The surface this nanobody covers on its target, a type III pantothenate kinase from Coriobacteriia, is made of two helical segments, the loops beside them and a little strand. It offers hydrophobic side chains, exposed backbone groups and some negative charge. Every structure and outcome described here is computed, with binding inferred from models of the complex rather than measured.

Target sequence: MVAAKHSYGPPFLIIDCSMTVNCAVVDDEGTFLGGLIAPGISLSTQTLFQAAARLPMVSMSAPKSLIGKNNVESIRAGIVMGEVARIDGLIDMIRRELGYETKIILTGEDARMLAPLLAHDVTVDETLTMRGLKLLHAANRK

Starting nanobody: DVQLQASGGGSVQAGGSLRLSCVASQNNIILNVAGWYRQVPGSQRERVALIRFDTTKYAGSVEGRFTISRDNAKNSIYLQMNNLKPEDSAVYYCRAVIGDDYWGQGTQVTVSS

Predicted starting complex, target first:
């Protein structure tokens, strides 16, 4: 977050799309307000595979169609576009709660795959890390 | 390996129209996710239009004036730009997700008062 403040003017959202999805919210005064945490694509895929023995383990990439014709296509479409829909929707809900627009910064191992699929225009910055998010939390503990 | 070739830029007076084209180098490609971006020198590239399967999205600054479309038979995506304004002047880039993420080389649009 400190690096994001220097590179990006507030307000902004940072969404780290890795094993988990971690969203950090920075208001128009530069204050870290908090955020949300959810399972990411890798965890969702792993959980589905473990929970349903008849389903194959599927590598994640942009699906060719929203309506899959087999288990592989259906899982890929559901998990990837489900995550896209969730991120789009959470951005909308957060902006509504804030009452203003924000820049959206996407990071994490899945960011480059997800970014072109989102309805929201995002900036991909792979230099942001969980270390940066931890520094933001520390700065806002007062 | 896919290459995207953007064309159709040029100079036009305010209020005019231009149609940008972007052709993919490979046949039988399904262009389910594609978009147009623009960049003014010194600024970050911004997305102006997106096709995502059967839906479209537009930046607020161009909504109602720009229309993105595609023709899978021609491996092409298009941007129809109507009622152009000087602030629409930029290099326009197409982008498509065809397995991997691909960018065109850009085409200059210049709108004069």
């Amino acid at each position: 977050m400190v690096a994001a403040k220097h590179s990006y003017g507030p307000p902004f959202l940072i969404i780290d799309c890795s094993m988990t999805v971690n969203c950090a919210v920075v208001d128009d005064e530069g204050t870290f307000l908090g955020g949300l945490i959810a399972p990411g694509i890798s965890l969702s895929t792993q959980t589905l595979f473990q929970a349903a023995a008849r389903l194959p383990m599927v590598s994640m990439s942009a699906p060719k169609s929203l309506i899959g014709k087999n288990n592989v296509e259906s899982i890929r479409a559901g998990i990837v576009m489900g995550e896209v829909a969730r991120i789009d929707g959470l951005i909308d809900m957060i902006r509504r709660e804030l009452g203003y627009e924000t820049k959206i910064i996407l990071t994490g191992e899945d960011a480059r795959m997800l970014a072109p699929l989102l309805a929201h225009d995002v900036t991909v910055d792979e230099t942001l890390t969980m270390r940066g998010l931890k520094l933001l939390h520390a700065a806002n503990r007062k | 390996d896919v290459q995207l070739q953007a064309s159709g830029g040029g100079s036009v007076q305010a209020g005019g129209s231009l149609r940008l084209s972007c052709v993919a180098s490979q046949n039988n490609i399904i262009l389910n996710v594609a978009g147009w971006y623009r960049q003014v020198p010194g600024s970050q590239r911004e997305r102006v239009a997106l096709i995502r399967f059967d839906t479209t999205k537009y930046a607020g600054s161009v909504e109602g004036r720009f229309t993105i479309s595609r023709d899978n038979a021609k491996n092409s995506i298009y941007l129809q730009m109507n009622n152009l304004k000087p602030e629409d002047s930029a290099v326009y880039y197409c982008r498509a997700v065809i397995g991997d993420d691909y960018w065109g080389q850009g085409t200059q649009v210049t709108v004069s008062s």

Residues are numbered sequentially along each chain, without an antibody numbering scheme. At the start, the binder's CDR1 places V33 against target L117, while N32 hydrogen-bonds to the backbone of target K64. Framework residue R47 hydrogen-bonds to the backbone of target L118 and A119, and its own backbone bonds to target D121.

In CDR2, R52 forms a salt bridge with target D88 and a hydrogen bond to the target L117 backbone. Both R52 and K57 rest against target A119, and F53 lies on target S65, L66 and M81. From CDR3, R95 and V97 meet target P116. Each mutant is built on, and compared with, the running best, initially this design.

## D101E

D101E, in CDR3, makes a far poorer predicted binder. The original aspartate only grazes target P116, and with glutamate the complex cannot be modelled reliably. The mutation keeps the charge and adds one methylene, so the slight original contact does not explain such a large effect.

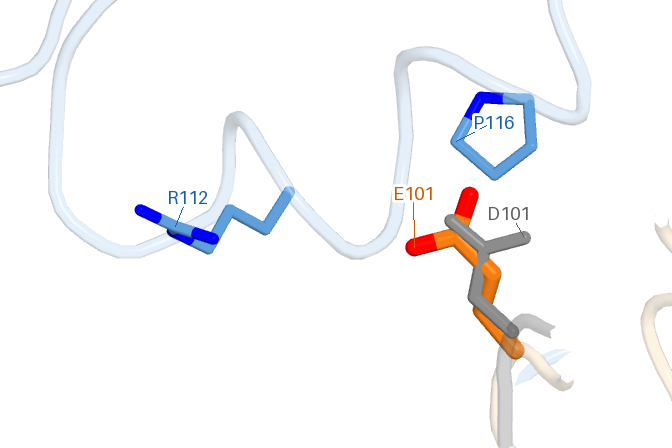
D101E near target R112 and P116, with the old side chain in gray, the new one in orange and target residues in blue. The close-ups each come from a single predicted structure, whose polar contacts are dashed; the discussion ignores those that don't recur across predictions.

## T55D

With T55D, in CDR2, the modelled interaction gets stronger, and this mutant becomes the running best. Neither threonine nor aspartate makes a lasting contact with the target. The added negative charge may influence the loop's shape or electrostatics, but the contacts offer no explanation.

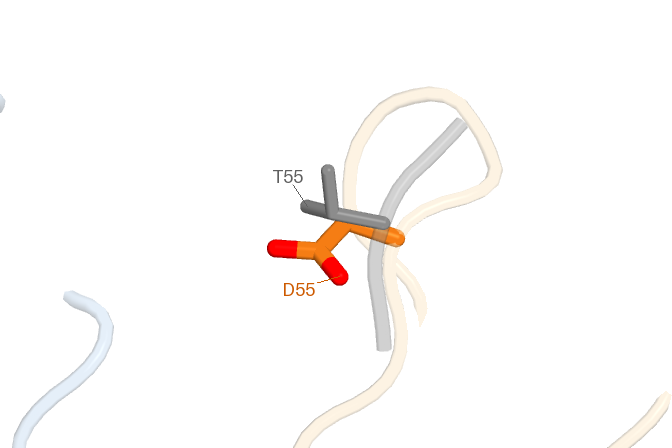
T55D, with no target residue close enough to be drawn.

## V33P

V33P scores far below the running best. Valine in CDR1 supplies a hydrophobic contact with target L117, whereas the proline mutant has no dependable binding pose. Proline restricts the backbone and lacks an amide hydrogen, so it may distort this part of the binder.

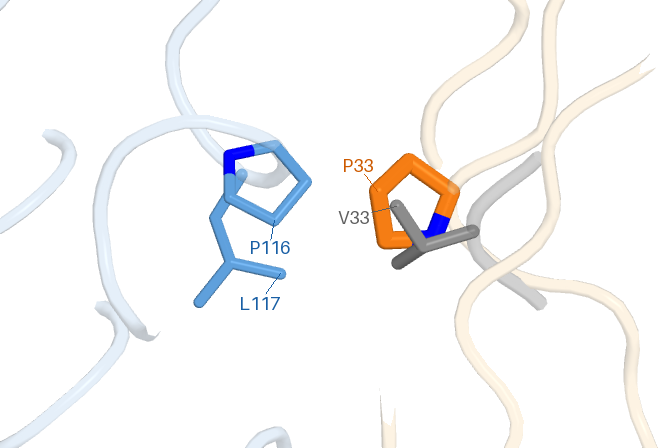
V33P beside target P116 and L117.

## R52K

The modelled interaction gets much weaker with R52K, in CDR2. Arginine pairs with target D88, bonds to the L117 backbone and touches A119; with lysine, the binder's placement becomes uncertain. Positive charge alone appears insufficient. Arginine's longer reach and branched guanidinium group probably let it serve both polar partners at once.

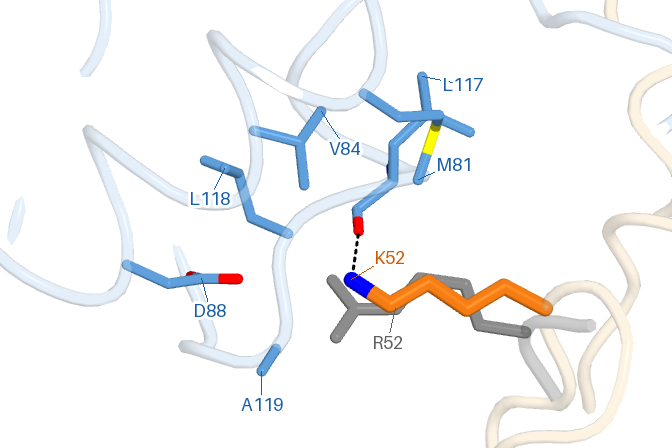
R52K among target M81, V84, D88, L117, L118 and A119.

## I30V

I30V leaves the modelled interaction about the same, and the running best keeps isoleucine. Neither side chain at this CDR1 position engages the target consistently, which fits the lack of effect from trimming one carbon.

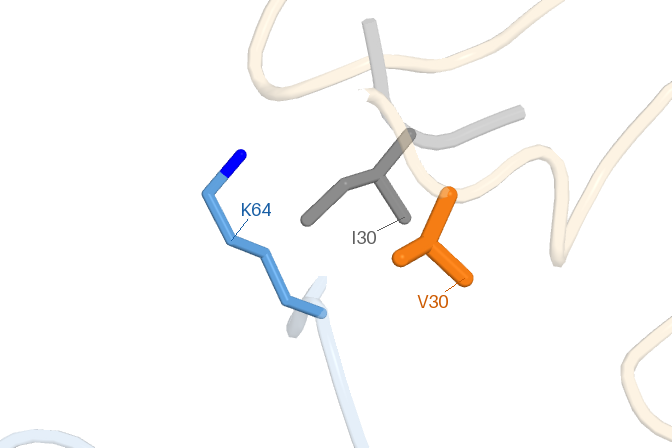
I30V near target K64.

## R52Y

R52Y is a much poorer predicted binder. No reliable pose emerges once arginine's links to target D88 and L117 are removed. Tyrosine can donate a hydrogen bond but cannot form a salt bridge. Taken with the lysine mutant, this suggests that the site needs both the charge and the geometry of arginine.

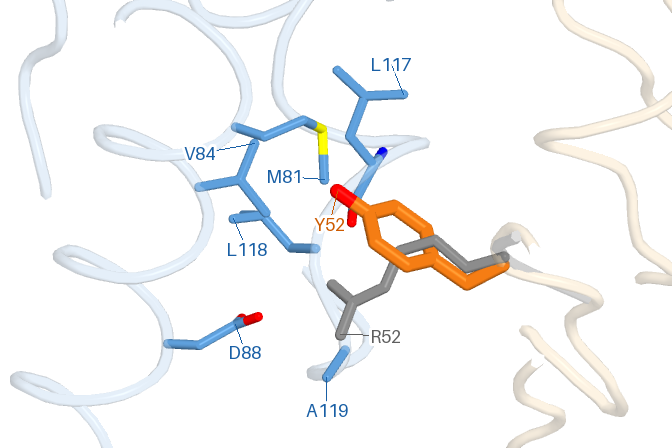
R52Y laid onto the earlier design's pose, among target M81, V84, D88, L117, L118 and A119.

## R95F

R95F, in CDR3, scores below the running best. Phenylalanine sits against target P116 just as arginine does. Aromatic rings often stack well on proline, but that brings no net benefit here, and the retained contact does not account for the decline.

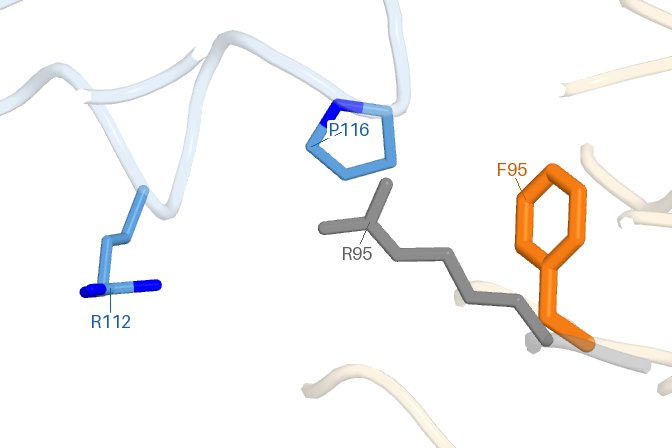
R95F near target R112 and P116.

## K57Y

K57Y strengthens the modelled interaction and joins T55D in the running best. Both side chains at this CDR2 position lie against target A119, although binder R52 now loses its own contact with that alanine. A flat, fairly rigid ring plausibly covers the small nonpolar residue better than a flexible, charged lysine does.

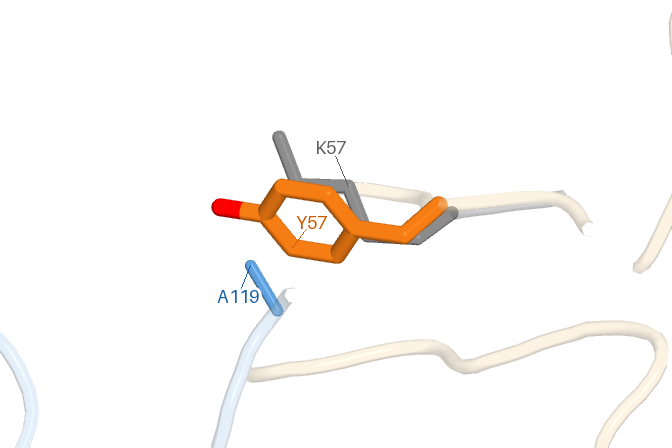
K57Y beside target A119.

## R52Y+G99F

The double mutant R52Y+G99F scores far below the running best and cannot be placed on the target with confidence. It gives up the arginine that binds target D88 and the L117 backbone, along with a CDR3 glycine that brushes target S61 and A62. R52Y alone was already very damaging in the earlier design, so we learn only that G99F does not rescue it.

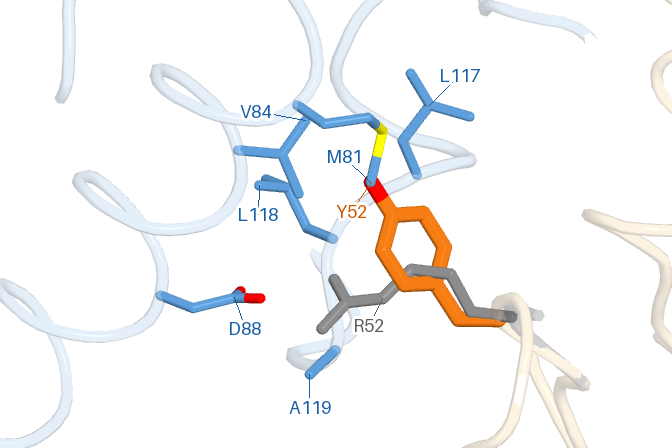
R52Y laid onto the earlier design's pose, with target M81, V84, D88, L117, L118 and A119.

## L50Y

With L50Y, in CDR2, the modelled interaction gets much weaker. Leucine has only marginal contact with target P116 and L118, while tyrosine presses against P116 and hydrogen-bonds to its backbone. Binder R52 also regains target A119.

Elsewhere, however, binder R47 loses its hydrogen bonds with target L118 and D121, and binder F53 leaves target S65. The larger ring probably shifts the binder, so that a local gain costs more across the interface.

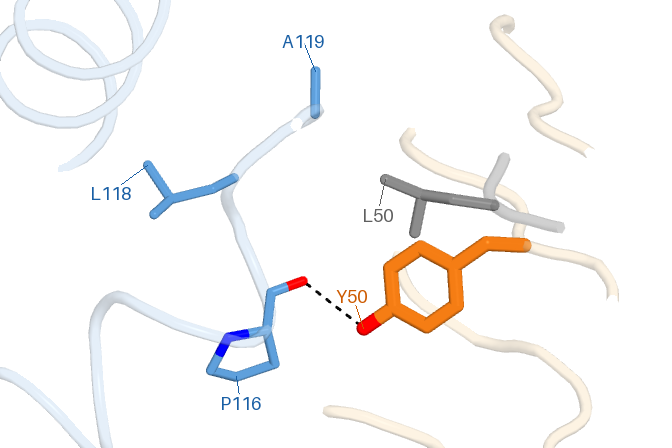
L50Y near target P116, L118 and A119.

## N28G+V97Y

N28G+V97Y gives a far poorer predicted binder. CDR1 position 28 has no stable target contact before or after. In CDR3, tyrosine keeps valine's contacts with target P116 and L117 and extends to A62, but binder R47 loses both its hydrogen bond and its packing with target D121. Added bulk may again displace the framework, though an effect of glycine on CDR1 cannot be excluded.

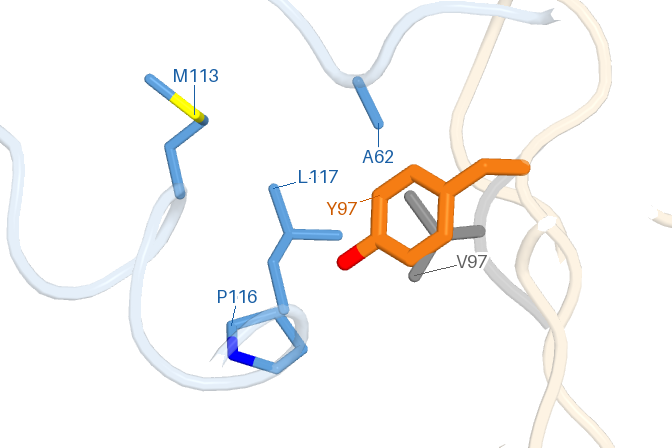
V97Y among target A62, M113, P116 and L117.

## L50A+Y57W

L50A+Y57W scores far below the running best, and its binding pose is unresolved. One mutation shrinks the leucine lying lightly against target P116 and L118; the other enlarges the ring on target A119. A cavity, crowding or both could be responsible, and this mutant cannot separate them.

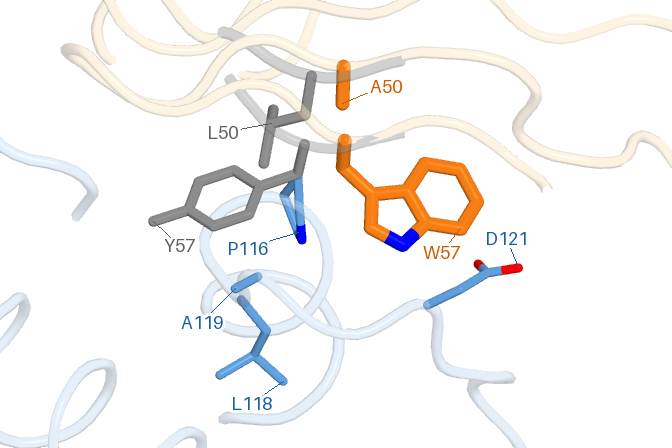
L50A+Y57W near target P116, L118, A119 and D121.

## Y57G

Y57G weakens the modelled interaction. Glycine has no side chain to lay on target A119, and although binder R52 resumes contact with that alanine, this does not make up the loss. Together with K57Y, the result suggests that the tyrosine itself contributes, beyond simply removing lysine's charge.

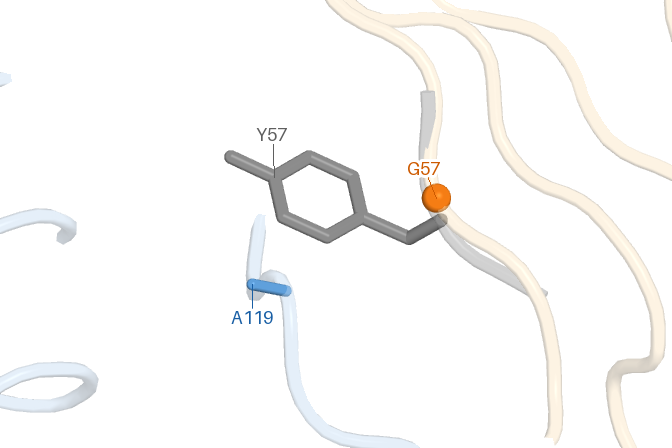
Y57G beside target A119.

## I30N+F53M

I30N+F53M is a poorer predicted binder than the running best. Asparagine gains only a faint contact with target K64. Methionine keeps the contact with target M81 but loses those that phenylalanine makes with S65 and L66. This reduced coverage is the likelier cause, although the mutations are not tested separately.

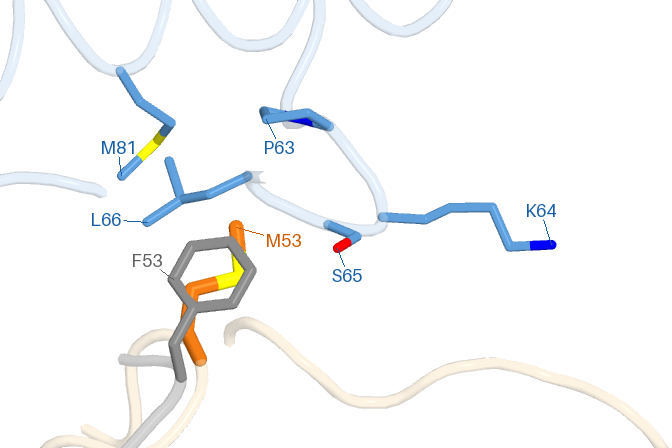
F53M among target P63, K64, S65, L66 and M81.

## R95I

R95I scores about level with the running best, which retains arginine. The shorter isoleucine hardly reaches target P116, so neither close packing nor positive charge seems essential here. The earlier decline with phenylalanine may therefore reflect an awkward fit of its ring more than the loss of arginine.

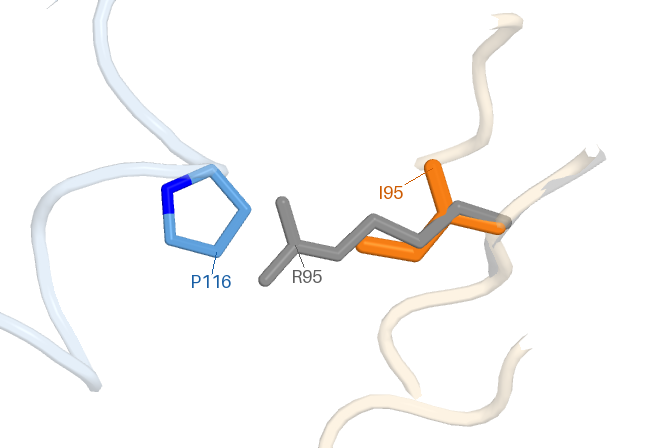
R95I beside target P116.

## V33F+D54S

With V33F+D54S the modelled interaction gets stronger, and the pair enters the running best. Where valine meets only target L117, phenylalanine also reaches A62, P63 and M81, spanning a largely nonpolar patch between loop and helices. CDR2 position 54 has no persistent target contact as either aspartate or serine. The wider packing is a plausible source of the gain, but removing the charge beside binder D55 could also contribute.

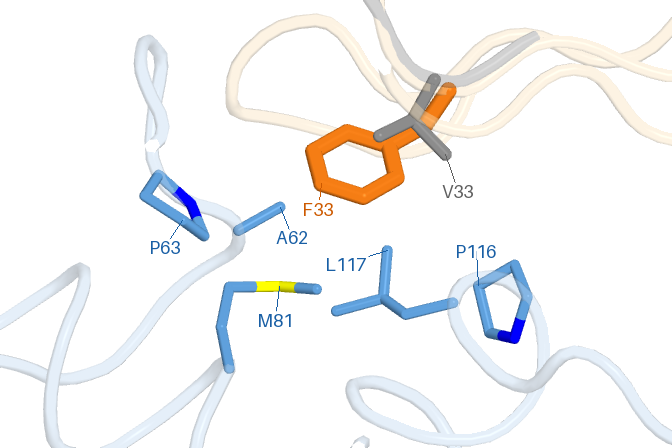
V33F among target A62, P63, M81, P116 and L117.

## The resulting design

The overall best carries V33F+D54S+T55D+K57Y. It scores far above the starting nanobody, and its interface is predicted with confidence.

Final nanobody: DVQLQASGGGSVQAGGSLRLSCVASQNNIILNFAGWYRQVPGSQRERVALIRFSDTYYAGSVEGRFTISRDNAKNSIYLQMNNLKPEDSAVYYCRAVIGDDYWGQGTQVTVSS

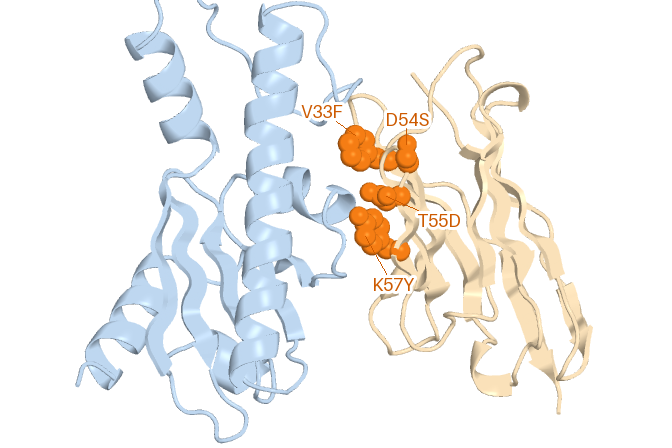
The whole final complex, with the target in pale blue, the binder in pale orange and side chains that differ from the start as orange spheres.

## What this target wants

The predictions favor polar anchors surrounded by well-fitted hydrophobic packing. The clearest requirement is arginine at binder position 52, joining target D88 to the L117 backbone. Binder R47 holds the backbone of target L118, A119 and H120 and also meets D121, while binder N32 bonds to the target K64 backbone. Neither is mutated here, but both mutants that disturb R47's contacts score far lower.

Aromatic side chains appear to suit three binder positions: Y57 on target A119, F53 on target S65, L66 and M81, and F33 across target A62, P63, M81 and L117. The evidence is most direct for Y57, since the other two rest on double mutants. Around target P116, the models favor keeping binder L50 and V97, with arginine or isoleucine at 95. Aspartate is preferred at binder 55 and 101, for reasons the contacts do not reveal.

The predictions argue against replacing binder R52, even with lysine, and against proline at 33 or glycine at 57. They also discourage aromatic rings at binder 50, 95 and possibly 97. On this surface, extra contact seems to help only when the existing anchors stay in place.